# Side-chain changes in a minibinder against a YbaB/EbfC family protein

The starting design is a 74-residue, three-helix minibinder that lies against a mostly helical surface of its target, a YbaB/EbfC family DNA-binding protein from Pseudonocardiaceae.

Target sequence: MTGANGLGELMRDPDEAQRKLDQWAEGLQNKAERYAAAQERTEQLRLTASSQDGAVKVTVGADGGVTDLEFGGKARTYPLEELSRQILQTMHQAQAGIANQVAEVMQETLGDEDQETRSLMIGTLRSRFPEIEEEEPPASTPPPSSSSTDAPPPPHTPREKRHEAPEDEGNSPW

Starting design: SSSLEDLMDKFENLVFKFPFMGKKHQEENLSALKSEKKRLLEALKDIISPSQYKKIEKKLNKIIDKLEKMAKSQ

This is the structural model for those sequences.
Amino acid sequence: MTGANGLGELMRDPDEAQRKLDQWAEGLQNKAERYAAAQERTEQLRLTASSQDGAVKVTVGADGGVTDLEFGGKARTYPLEELSRQILQTMHQAQAGIANQVAEVMQETLGDEDQETRSLMIGTLRSRFPEIEEEEPPASTPPPSSSSTDAPPPPHTPREKRHEAPEDEGNSPW
Amino acid sequence: SSSLEDLMDKFENLVFKFPFMGKKHQEENLSALKSEKKRLLEALKDIISPSQYKKIEKKLNKIIDKLEKMAKSQ
């Protein structure tokens, strides 16, 4: 409940004003405690992904930062260029679950409260750490319009250093 | 004049967003929280009795103290 509703009438009855303000402040304190607990659980989230053959295992926190990186025995069999690519891919796999895990913590700790504020926060996480289920082409853009049909196309010019994520071909205004 | 309701909503919004800010934003926003508390209390002083004022001030200070500890423990 916000204090905005009903306070306009408080000018007429000081005891009513005190009671409503006490209720507001107590509700605010209780809600702040639940939000602090939600944040603590979010800070403790760890998400782990492994490459298909177990050569690489990455763990991230809710901010997307890598907290652990492990190599399995097959990592020694890869050229460094391939191992680098597997590390990045595995990191993105781990990151892809962040928004859903945070949303789950918020639902468990806050129930249905403040859905609008939470939705904004979760949307930011989804923008930063997109889910992989849509499985955009692994190296490149999610061309949601016609180009999923459009071939892969551009002959990738690999000697260029922009192999990694510079797929913003700019035709999505992002 | 910001209405009392606007001041309460503004303080409430800051409190609820605070745990989800990054650490440096929390430090920056702690002074905003204290400033909004002062504005809210100033708006209240002519509406409620001095003893009621002190009770509300104590509750708001308690909330801010908890958030300040959160910012420093990260």
């Amino acid at each position: 409940m916000t204090g905005a509703n009903g306070l306009g009438e408080l000018m007429r009855d000081p005891d009513e004003a005190q009671r409503k303000l006490d209720q507001w402040a107590e509700g605010l304190q209780n809600k702040a405690e639940r939000y602090a607990a939600a944040q603590e659980r979010t800070e403790q989230l760890r998400l782990t992904a492994s490459s298909q053959d177990g050569a690489v295992k990455v763990t991230v926190g809710a901010d997307g930062g890598v907290t652990d990186l492990e190599f399995g025995g097959k990592a020694r069999t890869y050229p460094l260029e391939e191992l680098s690519r597997q590390i990045l891919q595995t990191m993105h796999q781990a990151q892809a679950g962040i928004a859903n895990q945070v949303a789950e913590v918020m639902q468990e700790t806050l129930g249905d409260e403040d859905q609008e504020t939470r939705s904004l926060m979760i949307g930011t996480l989804r923008s930063r750490f997109p889910e992989i289920e849509e499985e955009e082409p692994p190296a490149s853009t999610p061309p949601p319009s016609s180009s999923s049909t459009d071939a892969p196309p551009p002959p990738h010019t690999p000697r260029e250093k922009r192999h990694e994520a510079p797929e913003d071909e700019g035709n999505s205004p992002w | 004049s910001s209405s009392l309701e606007d001041l309460m909503d503004k303080f409430e919004n800051l409190v609820f967003k605070f745990p989800f800010m990054g650490k440096k934003h929390q430090e920056e926003n702690l002074s905003a929280l204290k400033s909004e508390k002062k504005r809210l209390l100033e708006a209240l002083k002519d509406i409620i009795s001095p003893s009621q004022y002190k009770k509300i001030e104590k509750k708001l200070n308690k909330i801010i103290d908890k958030l300040e500890k959160m910012a420093k423990s990260q």

On binder helix 1, Met8, Phe11, Val15 and Phe16 cover a hydrophobic strip formed by target Leu21, Trp24 and Leu28, while Pro19 and Phe20 meet target Tyr35. Helix 2 adds two leucines to the strip, and helix 3 runs alongside it, from target Gln18 to Ala36. Below, residues belong to the binder unless marked as the target's, and the parent is the best design so far. All structures and binding effects described here are computed, not measured.

## Val15→Ala, Pro19→Trp, Phe20→Val and Ile63→Trp

Val15 and Ile63 both touch target Leu28, Pro19 meets target Tyr35 and Gln39, and Phe20 sits among target Tyr35, Met106 and Met121. With all four changed, predicted affinity is lower. No reliable placement emerges, so new contacts cannot be assigned. Shrinking two hydrophobic side chains while adding two tryptophans may spoil the fit.

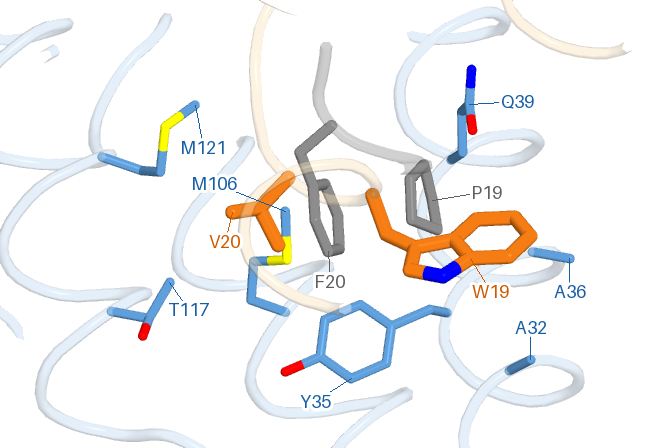
Phe20→Val and Pro19→Trp near target Tyr35, Gln39 and Met106, with old side chains gray, new ones orange and target residues blue. Throughout, dashed lines are the polar contacts of just the one model drawn; the description keeps to bonds found in a majority of the models.

## Phe20→Tyr and Leu40→Glu

This variant adds a hydroxyl to Phe20, beside target Tyr35, and puts a charge in place of Leu40, which touches target Trp24. The predicted effect is neutral, and the parent stays. The binder shifts, Tyr20 lies against target Thr117, Arg118 and Met121, and Glu40 finds no lasting partner. Contacts gained in the shift may offset those lost.

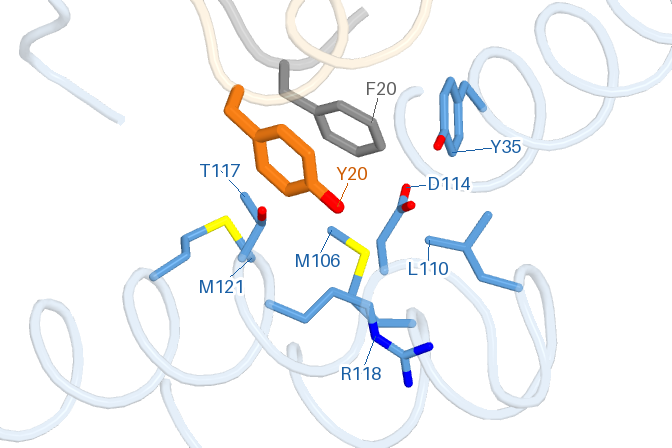
Phe20→Tyr among target Tyr35, Thr117, Arg118 and Met121.

## Pro19→Ile and Gln52→His

Pro19 rests on target Tyr35 and Gln39, and Gln52 on target Gln18. Changing them to isoleucine and histidine leaves predicted affinity about level, and neither is kept. Ile19 contacts target Ala32 and Tyr35, while His52 hydrogen-bonds to target Gln18, apparently an even trade.

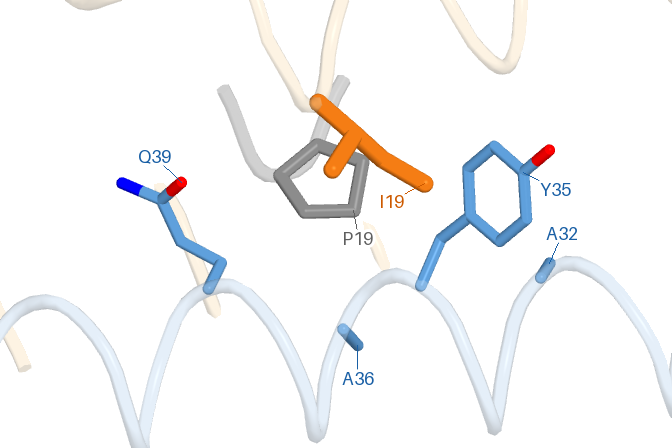
Pro19→Ile beside target Ala32, Tyr35 and Gln39.

## Asp9→Gln, Glu12→Ile, Leu40→Met and Met70→Ala

Asp9 grazes the target's N-terminus, Glu12 hydrogen-bonds to target Trp24, Leu40 leans on that same ring, and Met70 touches target Ala36. The four changes are computed to be strongly unfavorable. The binder has no well-defined position. One possible cause is that isoleucine cannot accept a hydrogen bond from the indole NH as glutamate can.

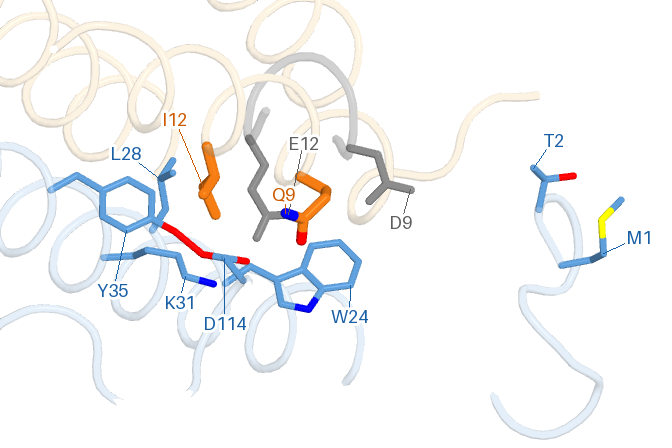
Glu12→Ile and Asp9→Gln with target Thr2, Trp24, Leu28 and Lys31.

## Glu5→Tyr and Glu12→Leu

Two hydrogen-bonding glutamates are replaced: Glu5, linked to the backbone of target Gly8, and Glu12, linked to target Trp24. The modelled interaction gets much weaker. Again the complex is too uncertain to read, but the result suggests that added hydrophobic surface does not make up for these polar contacts.

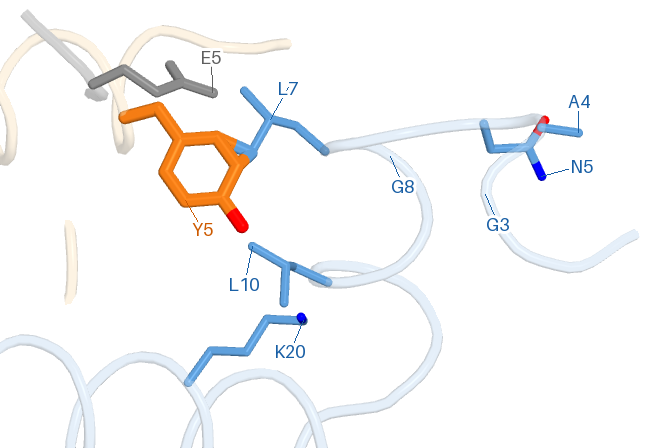
Glu5→Tyr near target Ala4, Leu7 and Gly8.

## Glu5→Lys and Ile63→Trp

Here Glu5, next to target Ala4 and Gly8, reverses its charge, and Ile63, on target Leu28 and Gln29, becomes much larger. The pair is predicted to weaken binding. Lys5 makes no persistent contact. Trp63 extends to target Ala32, but Lys59 and Lys66 lose their packing against target Ala25 and Glu33, perhaps because the bulky ring props helix 3 away.

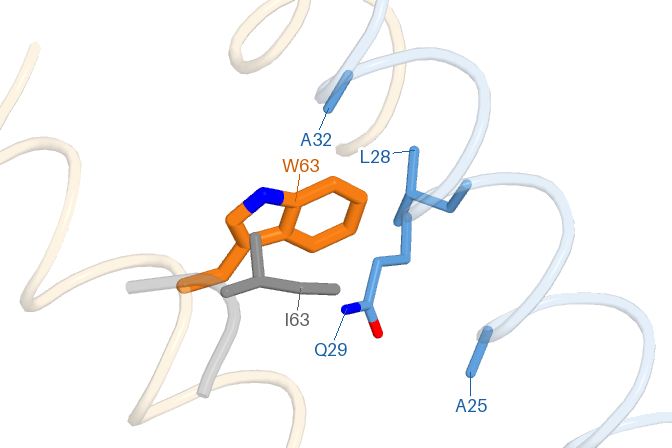
Ile63→Trp against target Leu28, Gln29 and Ala32.

## Phe11→Leu and Phe16→Leu

Leucine replaces both Phe11, on target Trp24 and Leu28, and Phe16, on target Leu28 and Lys31. Predicted affinity is higher, and this variant becomes the parent. Leu11 only brushes target Trp24, whereas Leu16 keeps the old partners and adds target Tyr35. Glu12 gains a salt bridge to target Lys31, and Gln52 a hydrogen bond to target Asp22. The smaller side chains may let helix 1 seat better, although neither change is tested alone.

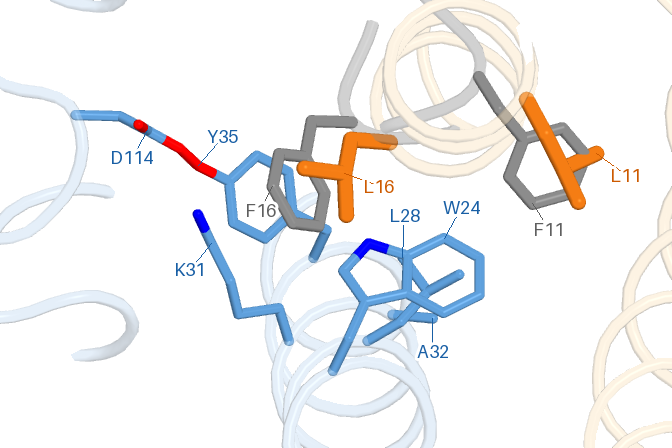
Phe16→Leu and Phe11→Leu along target Trp24, Leu28, Lys31 and Tyr35.

## Glu12→Tyr, Val15→Met, Pro19→Trp and Gln52→Met

In the new parent, Glu12 links target Trp24 and Lys31, Val15 touches target Leu28, Pro19 meets target Ala36 and Gln39, and Gln52 spans target Gln18 and Asp22. The predicted effect of changing all four is negative. Tyr12 hydrogen-bonds to target Lys31 and Asp114, and the other new side chains all find packing partners. These gains probably fail to repay the lost bonds of Glu12 and the separation of Leu16 from target Leu28 and Lys31.

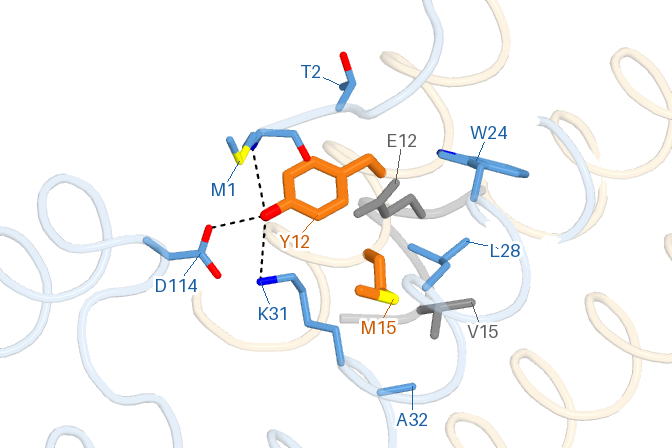
Glu12→Tyr and Val15→Met near target Trp24, Leu28, Lys31 and Asp114.

## Glu5→Asp and Gln52→Glu

Glu5, now against target Gly6 and Leu7, is shortened, and Gln52, hydrogen-bonded to target Asp22, becomes acidic. The modelled interaction is essentially unchanged, so the parent is retained. Asp5 bonds to the backbone of target Gly6, and Ser49 to target Gln18. These hydrogen bonds may balance repulsion between Glu52 and target Asp22.

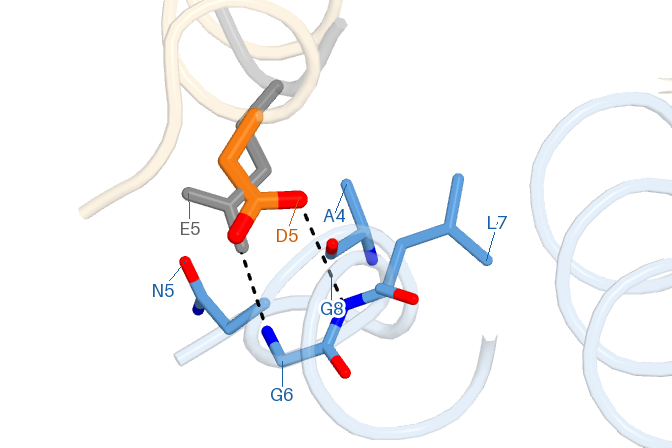
Glu5→Asp beside target Ala4, Gly6 and Leu7.

## Val15→Ile and Leu40→Gln

Val15 and Leu40 contact target Leu28 and Trp24, respectively. Replacing them with isoleucine and glutamine is predicted to weaken binding greatly. No dependable model of the complex results. Since an earlier variant tolerates polar glutamate at position 40, crowding at position 15 is plausible, but the two effects cannot be separated.

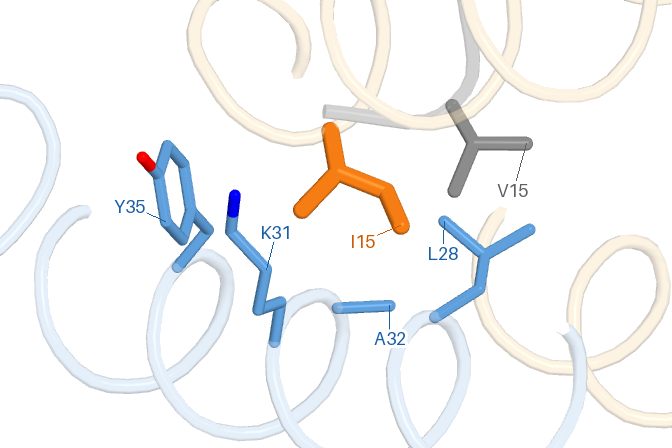
Val15→Ile, laid onto the parent's pose, near target Leu28, Lys31 and Ala32.

## Asn13→Tyr and Lys59→Asp

Asn13 has no regular partner on the target, while Lys59 touches target Ala25 and forms a salt bridge with target Glu26. The double change is computed to be favorable and is carried forward. Local contacts do not explain this: Tyr13 remains unengaged, and Asp59 sits near the like charge of target Asp22. The benefit may arise elsewhere, as Lys17 pairs with target Asp114, Leu16 reaches target Ala32, and Ile48 meets target Leu21.

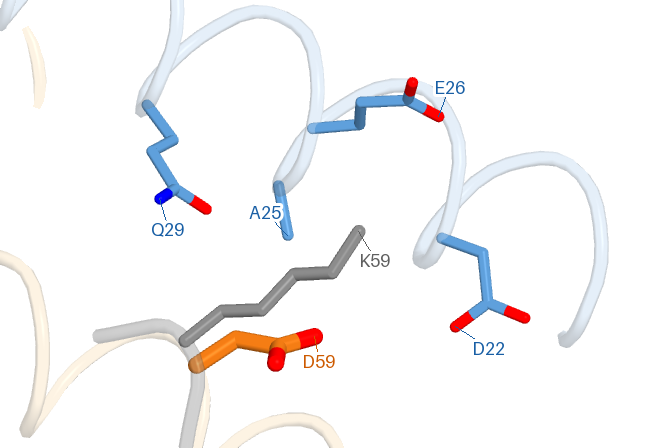
Lys59→Asp opposite target Asp22, Ala25 and Glu26.

## Ile47→Lys and Asp59→Thr

Loop residue Ile47, on target Met11, gains a charge, while Asp59, near target Asp22, loses one. Predicted affinity is far lower. Lys47 still touches target Met11 and Thr59 finds target Leu21, but the binder moves. Leu4 and Met8 leave target Leu7, and the salt bridge from Glu12 to target Lys31 breaks, losses that likely outweigh any relief of repulsion.

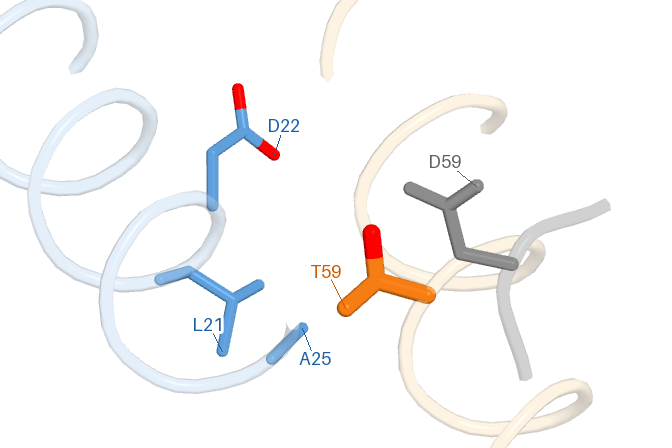
Asp59→Thr near target Leu21, Asp22 and Ala25.

## Glu5→Ala and Met8→Pro

Both changes fall in helix 1, where Glu5 touches target Ala4 and Met8 lies against target Leu7 and Trp24. The modelled interaction gets weaker. Ala5 makes only glancing contacts, and Leu16 loses target Ala32. Pro8 keeps methionine's partners and adds target Gly3, but proline lacks a backbone NH and may distort the helix.

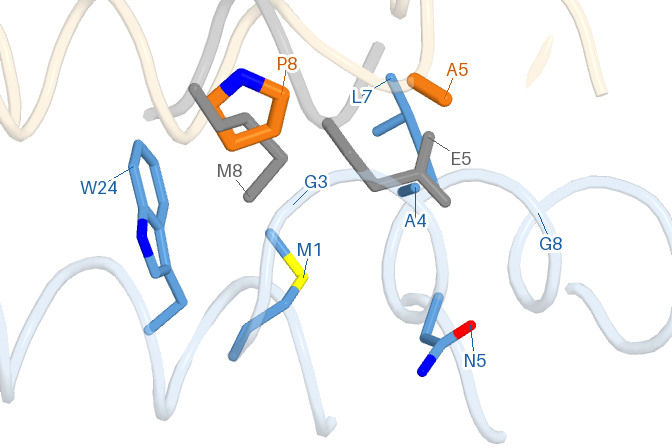
Met8→Pro and Glu5→Ala with target Gly3, Ala4, Leu7 and Trp24.

## Gln52→His, Lys55→Arg, Ile56→Phe and Met70→Phe

Along helix 3, Gln52 touches target Gln18, Lys55 forms a salt bridge with target Asp22, Ile56 rests on target Leu21, and Met70 skims target Ala36. Together the changes are predicted to strengthen binding, and all four enter the parent. Phe56 spreads over target Leu21, Trp24 and Ala25, and Phe70 covers target Ala36 and Gln39. His52 stays on target Gln18, while Arg55 gives up the salt bridge. Broader aromatic packing is the likeliest explanation, though no variant isolates it.

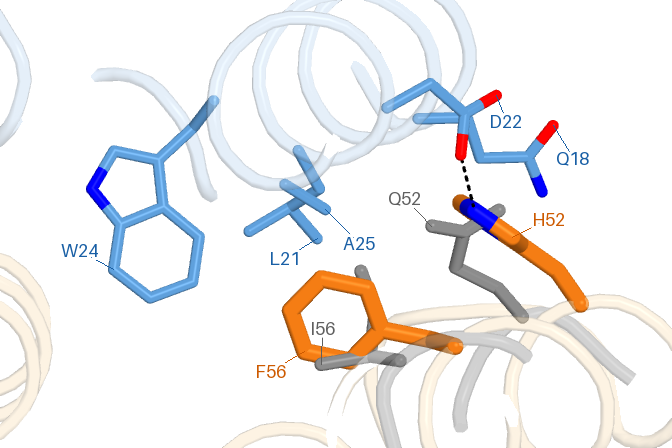
Ile56→Phe and Gln52→His against target Gln18, Leu21, Trp24 and Ala25.

## Ser1→Glu and Glu12→Phe

Ser1 has no stable contact, whereas Glu12 engages target Trp24, Leu28 and Lys31. With glutamate and phenylalanine in their places, the predicted effect is strongly negative. The binder adopts a different pose, with Phe12 on target Lys31, Ala32 and Tyr35 and Glu1 still free. This suggests that the polar bonds of Glu12 help hold helix 1 in register.

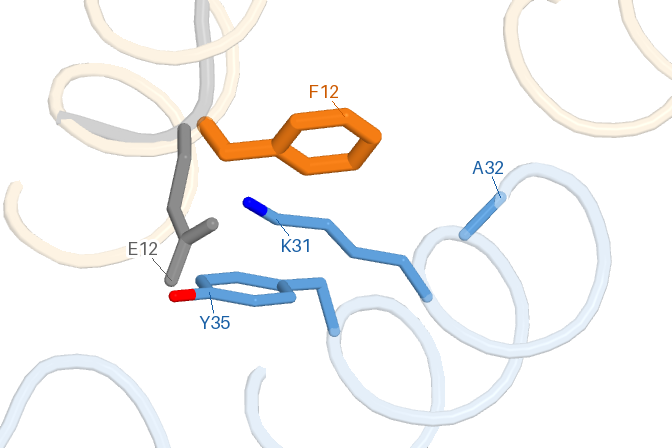
Glu12→Phe near target Lys31, Ala32 and Tyr35, with the parent laid onto the new pose.

## Ser1→Thr, Leu16→Met, Pro19→Gly and Leu44→Trp

Besides the free Ser1, this variant alters Leu16, nestled among target Leu28, Lys31, Ala32 and Tyr35; Pro19, on target Ala36 and Gln39; and Leu44, on target Leu21. It is computed to be highly unfavorable. The binder shifts, leaving Met16 on target Tyr35 and Asp114, Trp44 on target Leu7 and Leu21, and Thr1 and Gly19 scarcely in contact. Lys17 loses its salt bridge. A poorer fit at several sites is the probable cause.

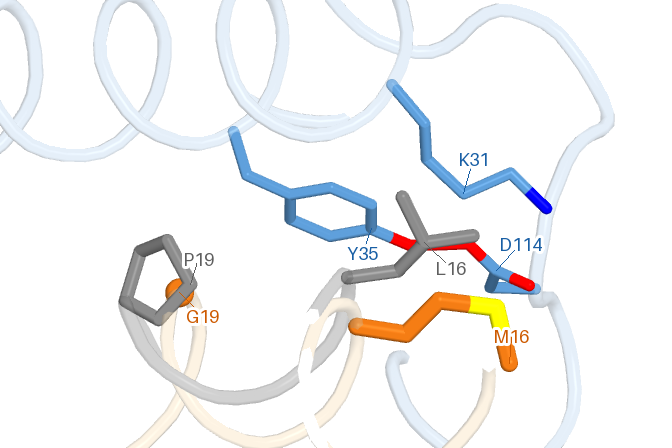
Leu16→Met and Pro19→Gly near target Lys31, Tyr35 and Asp114, with the parent laid onto the new pose.

## Glu12→Gln, Leu16→Val, His52→Gln and Ile63→Asn

Glu12 bonds to target Trp24 and Lys31, Leu16 and Ile63 share target Leu28, and His52 touches target Gln18. After these four changes, predicted affinity is lower. Gln12 retains only target Leu28, and Val16 only target Lys31 and Tyr35. Asn63 keeps isoleucine's neighbors, and Gln52 adds a hydrogen bond to the backbone of target Pro14. Lost salt bridges from positions 12 and 17, with thinner hydrophobic packing, may account for the result.

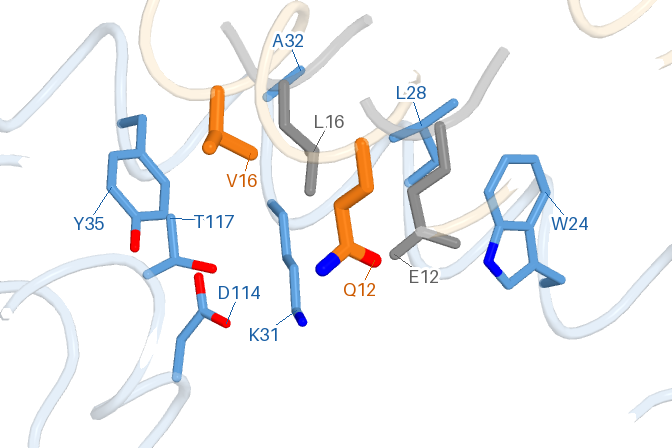
Leu16→Val and Glu12→Gln beside target Trp24, Leu28, Lys31 and Tyr35.

## The final design and what the target favors

The best design carries Phe11→Leu, Asn13→Tyr, Phe16→Leu, Gln52→His, Lys55→Arg, Ile56→Phe, Lys59→Asp and Met70→Phe. Its predicted affinity is much higher than that of the starting design, and its interface is modelled with confidence.

Final design: SSSLEDLMDKLEYLVLKFPFMGKKHQEENLSALKSEKKRLLEALKDIISPSHYKRFEKDLNKIIDKLEKFAKSQ

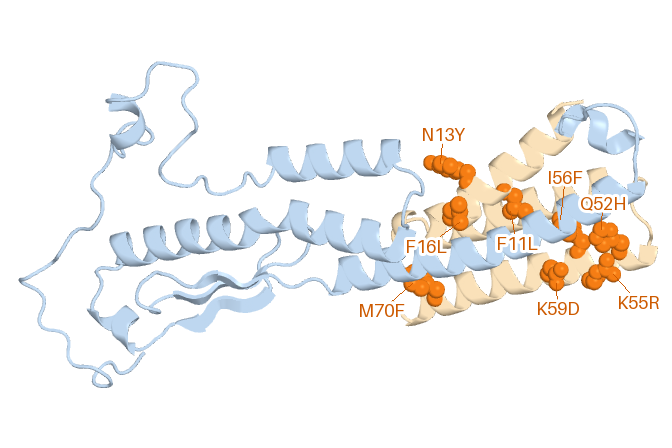
The final complex, with the target pale blue, the binder pale orange and side chains that differ from the start as orange spheres.

Because every variant combines changes, preferences at single positions are inferences. The predictions favor hydrophobic cover for target Leu21, Trp24 and Leu28, supplied by Met8, Val15, Leu16, Leu40, Leu44, Phe56 and Ile63. Modest aliphatic side chains suit positions 11, 15 and 16, while aromatic rings suit 56 and 70. Pro19, Phe20 and Phe70 extend the cover over target Tyr35 to Gln39.

Among polar contacts, the predictions most consistently favor glutamate at position 12, where it bonds to both target Trp24 and Lys31; every variant replacing it has lower predicted affinity. Lys17 and Lys66 add salt bridges to target Asp114 and Glu33. An acidic residue appears preferable at position 5, whereas position 52 accepts several polar side chains.

The models argue against proline at position 8, resizing Val15, tryptophan at 19, 44 or 63, and lysine at 47. Above all, they disfavor trading the carboxylate of Glu12 for hydrophobic bulk, even when the replacement finds contacts of its own.